# Fitting a helical minibinder to a DUF7344 domain

A surface made of both helices and loops poses a double problem of recognition. A binder must match the shape of the ordered parts, accommodate the more pliable ones, and compensate any charge that it buries. The target here, a DUF7344 domain-containing protein from Halobacteriales, presented such a surface, with greasy and charged side chains close together.

Target sequence: MGTEHDPEVLEGESDFQDDAETESLRSTSIAIDDLFDVLAHPANRYALTFLLQADDSVYSHELVEYIVEQTEPPEGLSEAEYRGQINARLLHASLPKLSDIGLIEFDERRQRITETDETAVALPYLRMALLQQTTDE

Starting binder, 89 residues: SNMTHAEKIKTRDFLLLQATVVKSDANKVKAEILRLQRELAESGLPDPKKEKRLRKAQGIFGASINLFNHLKRAYHKVQREIDEDDANN

Folding the sequences together gives this model.
Amino acid sequence: MGTEHDPEVLEGESDFQDDAETESLRSTSIAIDDLFDVLAHPANRYALTFLLQADDSVYSHELVEYIVEQTEPPEGLSEAEYRGQINARLLHASLPKLSDIGLIEFDERRQRITETDETAVALPYLRMALLQQTTDE
Amino acid sequence: SNMTHAEKIKTRDFLLLQATVVKSDANKVKAEILRLQRELAESGLPDPKKEKRLRKAQGIFGASINLFNHLKRAYHKVQREIDEDDANN
Repeated sequence: MGTEHDPEVLEGESDFQDDAETESLRSTSIAIDDLFDVLAHPANRYALTFLLQADDSVYSHELVEYIVEQTEPPEGLSEAEYRGQINARLLHASLPKLSDIGLIEFDERRQRITETDETAVALPYLRMALLQQTTDE
Repeated sequence: SNMTHAEKIKTRDFLLLQATVVKSDANKVKAEILRLQRELAESGLPDPKKEKRLRKAQGIFGASINLFNHLKRAYHKVQREIDEDDANN
């Protein structure tokens, strides 16, 4: 796929019109604005990326390690302090928000994060957000 | 809009790129949906794993269509702004 694209790709909307009405009703349990809102935050993008790569579920500590591997600790923080900050952010902000809108299930007793039927709905939006992030670099 | 003309052009090009990728991926998902439906119909037996894969694919497809239509609307809006800028120059 090159950098130059044909605007006529947008004119083929009739290929999707009947399918869109059917699939939109099935997939509209999560509002598009909520998807954009949660995907604006890097921790949420990391969580969804990691979960979508896994076979159904992950432990929260595995997600913390994934984020540590994908990022650099702020200057002046030990690795242990950084893990603690990531874990606190996940537990108090990211995981509750993702669970509230139905993108994940979080079992607090087992510290397990599980896909829902809606998790995959985020995939096209996540891919767009990640592509925008790389073009900003 | 408060965007400059150059920013509008960059945004339009990004929207077209994204819409193109989303449409391409949606077509692949549609092909997978049709394959799974055919396999389930030919079997005639319950297959919970395939049924789960089908529901996931249908969700991804519906989300892809919603995103494509959003990007298409955004593209045309920005293109109108670019055309207005050019007409006023």

Every structure and binding outcome described here was computed, and none was measured. Each variant was made from the incumbent, the best design up to that point, and compared with it. All changes were in the binder.

## I65L and N66A

In the binder's second helix, Ile65 packed against target Phe16, and Asn66 grazed target Tyr125. The binder bearing I65L and N66A was predicted to hold the target far less well than the incumbent. No credible complex emerged, so contacts could not explain the loss or assign it to either change.

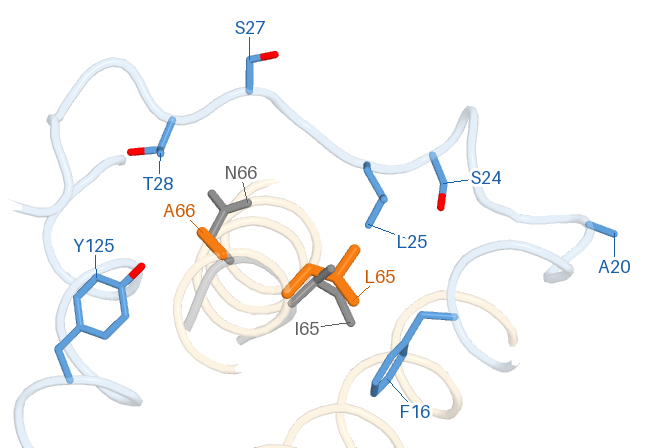
I65L and N66A near target Phe16 and Tyr125, with old side chains in gray, new ones in orange and target residues in blue. In every panel, a dashed line is a polar contact in that particular model; only those that persist from model to model count as bonds in the text.

## K30R and Q58E

Lys30, in the first helix, formed a salt bridge with target Asp19, while Gln58, in the second, brushed target Glu23 and Arg26. The pair was a predicted loss for binding. Arg30 found no steady partner, Glu58 lay against target Leu25, and binder Lys72 lost its bridge to target Glu13. Keeping a positive charge had not preserved the Asp19 pairing.

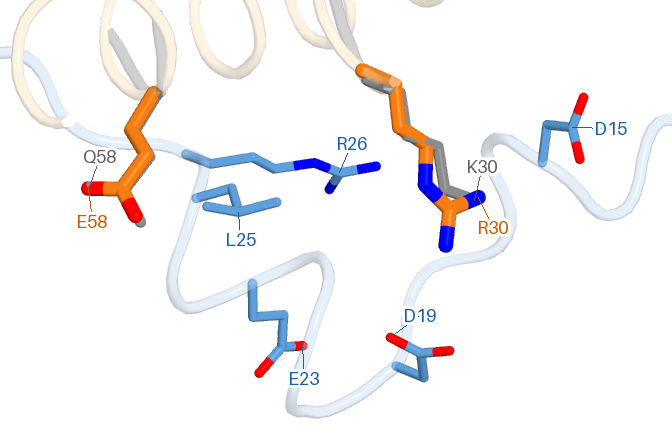
K30R and Q58E among target Asp19, Glu23, Leu25 and Arg26.

## K30L and I65N

These changes replaced the lysine paired with target Asp19 and the isoleucine resting on target Phe16. Against the incumbent, predicted binding was about unchanged, and neither was kept. Asn65 still touched Phe16, Leu30 scarcely reached the target, and binder Arg55 gained a bridge to target Asp117. Neither original side chain seemed indispensable.

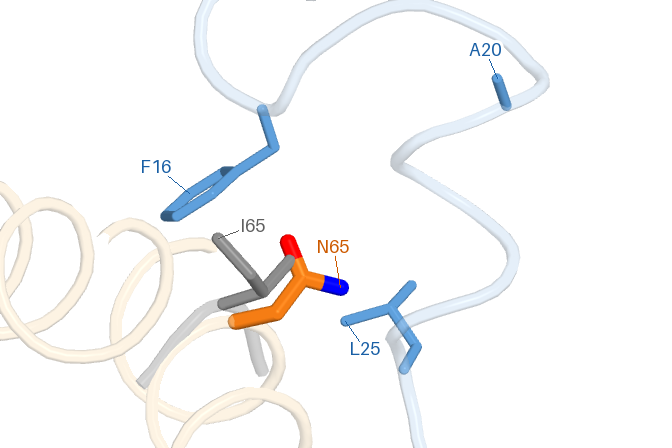
I65N beside target Phe16, Ala20 and Leu25.

## Q18W and Q58Y

Gln18, in the first helix, packed on target Met128 and Leu131, and Gln58 lay at the fringe of the site. On this prediction, Q18W with Q58Y would make binding weaker. Yet Trp18 kept the old partners and added a hydrogen bond to target Gln132, while Tyr58 met target Thr22 and Leu25. These contacts did not account for the decline.

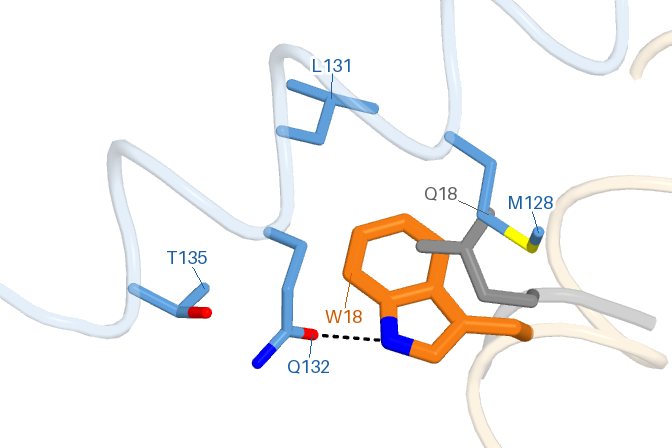
Q18W beside target Met128, Leu131 and Gln132.

## I65F and L67H

Ile65 touched target Phe16, and Leu67 sat among target Phe36, Pro124, Tyr125 and Met128. The binder carrying I65F and L67H was expected to bind much more weakly. It had no reliable docked position. A polar imidazole may have suited Leu67's greasy surroundings poorly, although added bulk at position 65 could also have contributed.

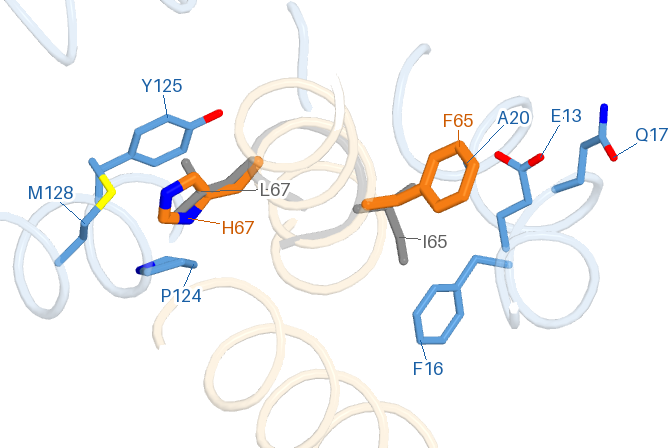
L67H and I65F, superposed on the incumbent's pose, near target Phe16, Pro124, Tyr125 and Met128.

## V22L and H70Y

Val22, in the first helix, had no steady partner, whereas His70, in the second, packed on target Ile32 and Phe36. Together the changes gave a predicted gain for binding, and this variant became the incumbent. Tyr70 kept the same partners, and Leu22 just reached target Pro124. The larger ring plausibly covered the hydrophobic patch better, but its share of the gain was not isolated.

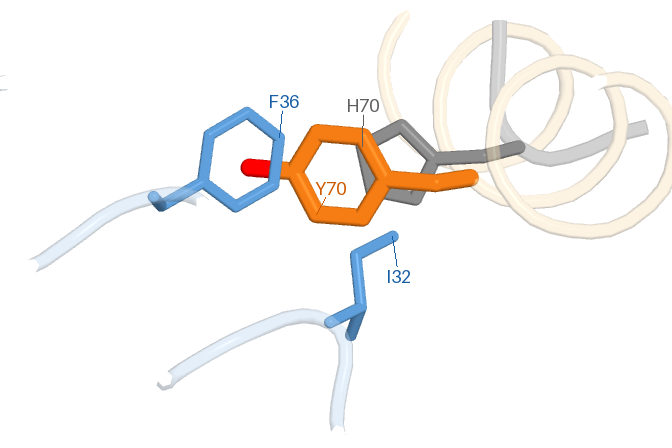
H70Y against target Ile32 and Phe36.

## N27I and F68L

Asn27 grazed target Phe16, and Phe68 packed on target Leu10 and Phe16. The computed result was a binder about equal to the incumbent, which stayed. Ile27 now rested on Phe16, Leu68 lost steady contact, and the first helix loosened from target His5 and Asp6. Packing gained on one helix may have offset packing lost on the other.

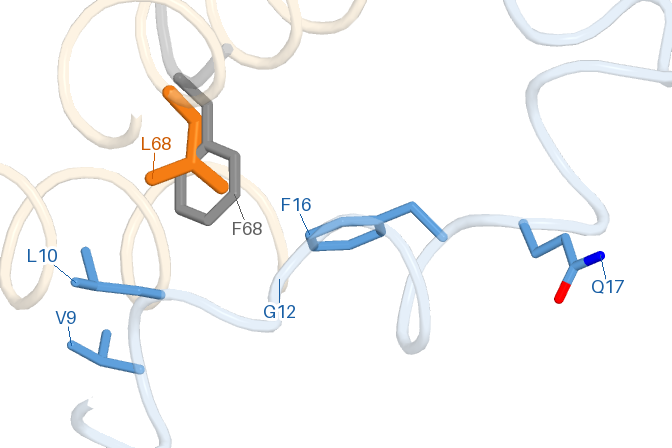
F68L near target Leu10 and Phe16.

## K30Y and I60D

Lys30 bridged to target Asp19 and hydrogen-bonded to the backbone of target Asp15. Ile60 lay on target Ala120 and Pro124. In the prediction, K30Y with I60D made binding far weaker, and no dependable complex formed. Since an earlier variant had tolerated losing Lys30, suspicion fell more on placing a carboxylate against a nonpolar surface.

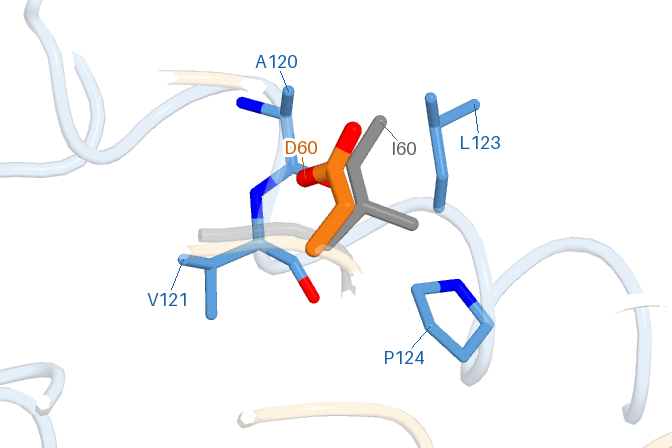
I60D, superposed on the incumbent's pose, near target Ala120 and Pro124.

## L17V and Y75I

Leu17 touched target His5, and Tyr75 touched target Leu10. The binder with both changes was predicted to hold about as well as the incumbent and was set aside. Ile75 retained Leu10, but Val17 lost contact, and binder Lys23 lost its hydrogen bond to the backbone of target Val9. This edge of the site appeared forgiving.

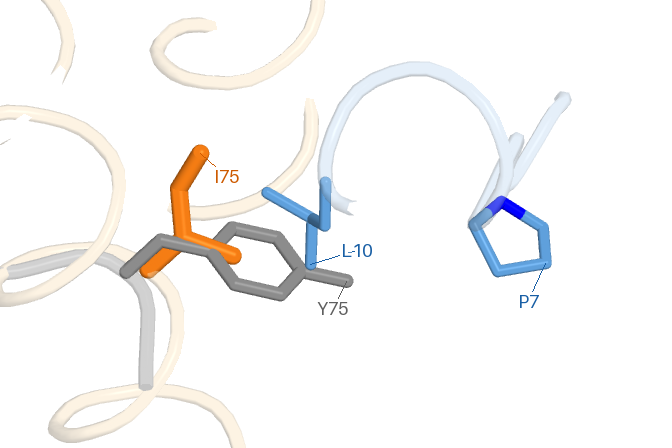
Y75I beside target Pro7 and Leu10.

## Q18M and A19L

Gln18 packed on target Met128 and Leu131 and hydrogen-bonded to the Met128 backbone. Ala19 only skimmed target Leu10. As modelled, the pair improved binding, and both changes were carried forward. Met18 lay on Met128, and Leu19 had no steady partner, while binder Phe14 and Val21 gained packing on target Leu131 and Met128, respectively. A flexible nonpolar chain may have let the helix settle more comfortably than glutamine or bulky tryptophan did, though position 18 was never changed alone.

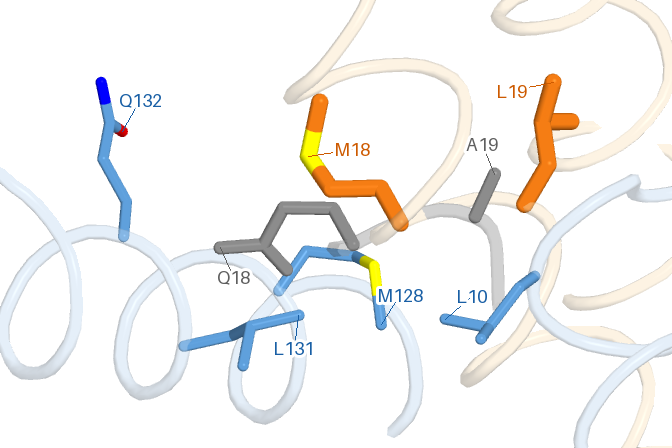
Q18M and A19L with target Leu10, Met128 and Leu131.

## F14L and G59A

Phe14 packed on target Leu131 and Gln132, and Gly59 lightly touched target Val121. Predicted binding remained about level with the incumbent, so neither change was adopted. Leu14 shifted to target Gln132 and Thr135, and Ala59 made only glancing contacts. An aromatic ring seemed unnecessary at position 14.

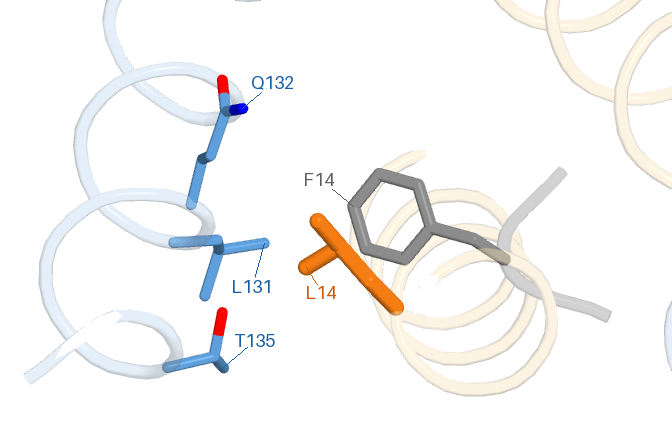
F14L beside target Leu131, Gln132 and Thr135.

## I60V and K72Y

Ile60 rested on target Ala120 and Leu123, while Lys72 now lacked a steady partner. On this prediction, the changes would make little difference to binding, and the incumbent stood. Val60 kept only Ala120, and Tyr72 met target Leu10 and Glu13. Unlike aspartate, valine preserved the nonpolar character of position 60, which probably mattered more than size.

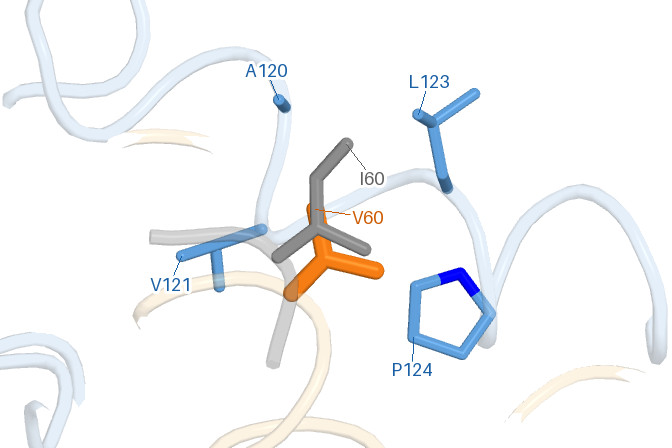
I60V near target Ala120 and Leu123.

## K10M and A63M

Lys10 made no steady contact, and Ala63 sat against target Val121. The binder bearing K10M and A63M was predicted to bind far worse. Met10 remained unengaged, but Met63 reached target Ile32, Leu35, Val121 and Pro124, and contacts shifted on both binder helices. The long side chain may have wedged apart surfaces that alanine allowed to approach closely.

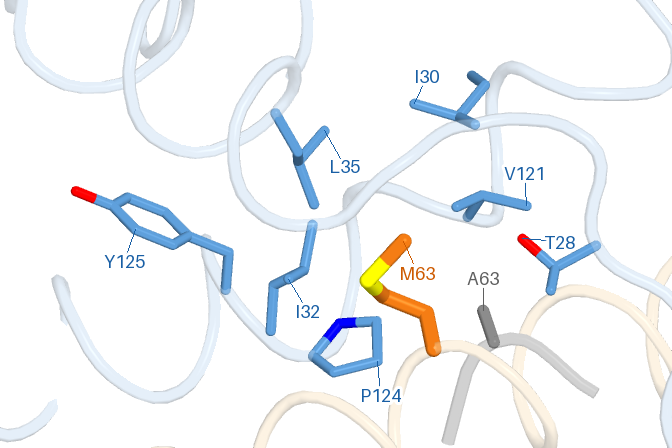
A63M among target Ile32, Leu35, Val121 and Pro124.

## S64F and L67I

Ser64 brushed target Pro124, and Leu67 packed on target Phe36, Pro124 and Tyr125. This pair was a large predicted loss, with no trustworthy bound arrangement. Phenylalanine may have crowded the interface, or isoleucine, which branches nearer the backbone, may have fitted leucine's place badly.

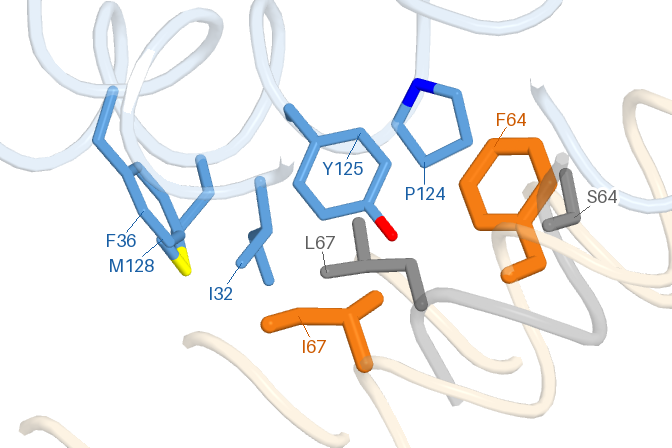
L67I and S64F near target Phe36, Pro124 and Tyr125.

## A63Y and N66F

Ala63 touched target Val121, while Asn66 now grazed target Arg26 and Ile32. Against the incumbent, A63Y and N66F were predicted to leave a much poorer binder. No convincing complex was obtained. Aromatic rings on successive helical turns probably demanded more room than the target offered.

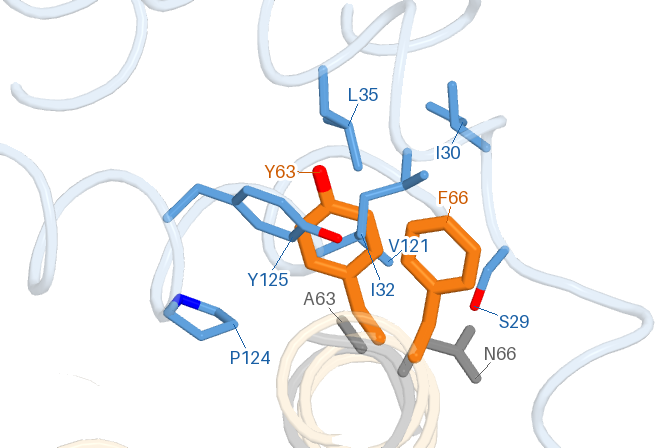
A63Y and N66F, superposed on the incumbent's pose, near target Ile32, Leu35 and Val121.

## A63S and L67E

These changes replaced Ala63, against target Val121, and Leu67, against target Phe36, Pro124 and Tyr125. In the model they made binding far weaker, again leaving no well-defined complex. Burying a hydroxyl and a carboxylate would mean stripping away their water with little compensation, a likely cost on this nonpolar face.

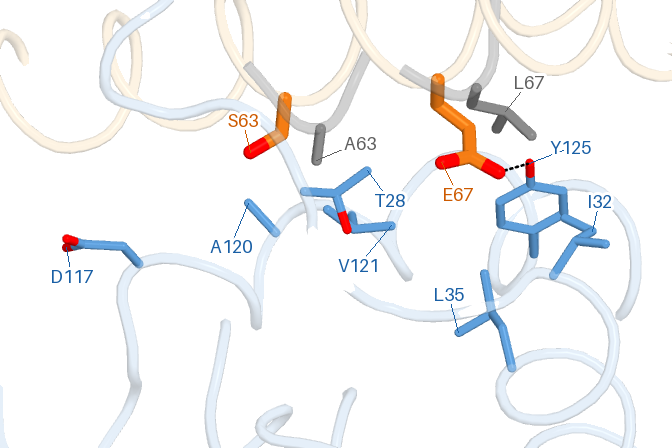
L67E and A63S near target Ala120, Val121 and Tyr125.

## F14L and N66D

Phe14 lay on target Leu131 and Gln132, and Asn66 barely reached target Arg26 and Ile32. The binder bearing F14L and N66D was predicted to bind better and replaced the incumbent. Leu14 packed on target Gln132 and Thr135, and Asp66 formed a salt bridge with Arg26. Binder Lys30 left target Asp19 and joined binder Ile33 on target Leu25. Because F14L had made little difference alongside G59A, N66D was the likelier contributor. Aspartate kept asparagine's size while adding a complementary charge, which neither alanine nor phenylalanine could supply.

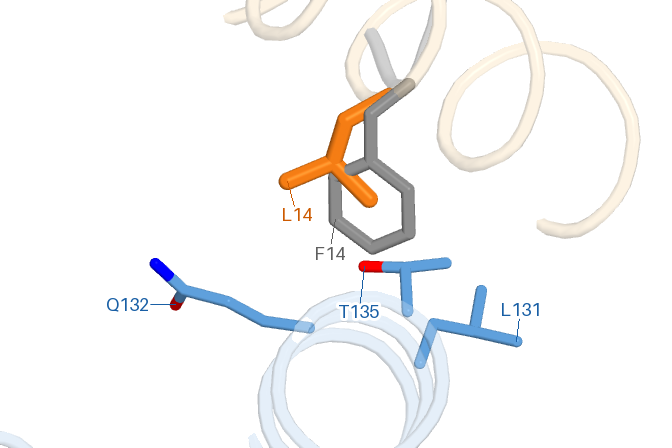
F14L beside target Leu131, Gln132 and Thr135, with the preceding binder superposed on the variant's pose.

## The resulting design

That variant was the best overall. It carried F14L, Q18M, A19L, V22L, N66D and H70Y, and was predicted to bind far better than the starting design, through a confidently modelled interface.

Final sequence: SNMTHAEKIKTRDLLLLMLTVLKSDANKVKAEILRLQRELAESGLPDPKKEKRLRKAQGIFGASIDLFNYLKRAYHKVQREIDEDDANN

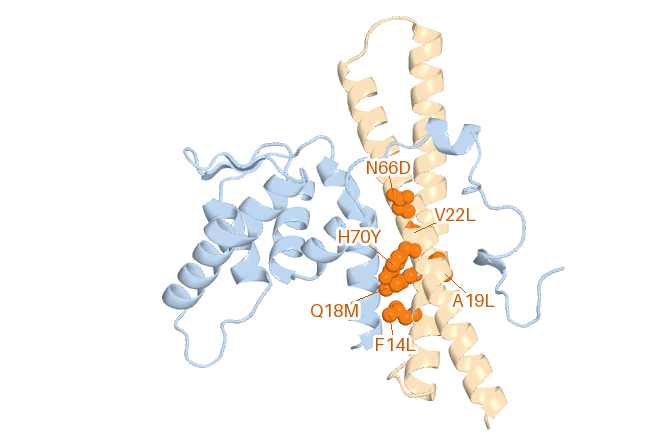
The whole final complex, with the target in pale blue, the binder in pale orange and side chains differing from the start as orange spheres.

## What the target wanted

The predictions favored a closely fitted nonpolar face on the binder's second helix: isoleucine or valine at 60 against target Ala120, alanine at 63 against target Val121, leucine at 67 among target Phe36, Pro124 and Tyr125, and tyrosine at 70 over target Ile32 and Phe36. Binder Phe61, Ile65 and Phe68 covered target Phe16, although positions 65 and 68 allowed some substitution. On the first helix, the favored design placed Met18, Val21 and Leu22 against target Met128.

Charges were favored where they met an opposite charge, most clearly binder Asp66 with target Arg26. Binder Asp25, Arg55 and Lys56 also paired with target Arg127, Asp117 and Glu115, respectively, but were never varied. Positions 17, 72 and 75 appeared tolerant.

The predictions disfavored bulk at 63, 64 and 66, and acids at 60 and 67. Every variant that replaced Ala63 or Leu67 fared far worse, though each carried a second change. Extra contacts alone did not ensure stronger predicted binding, and the results favored side chains matched to their surroundings in both size and polarity.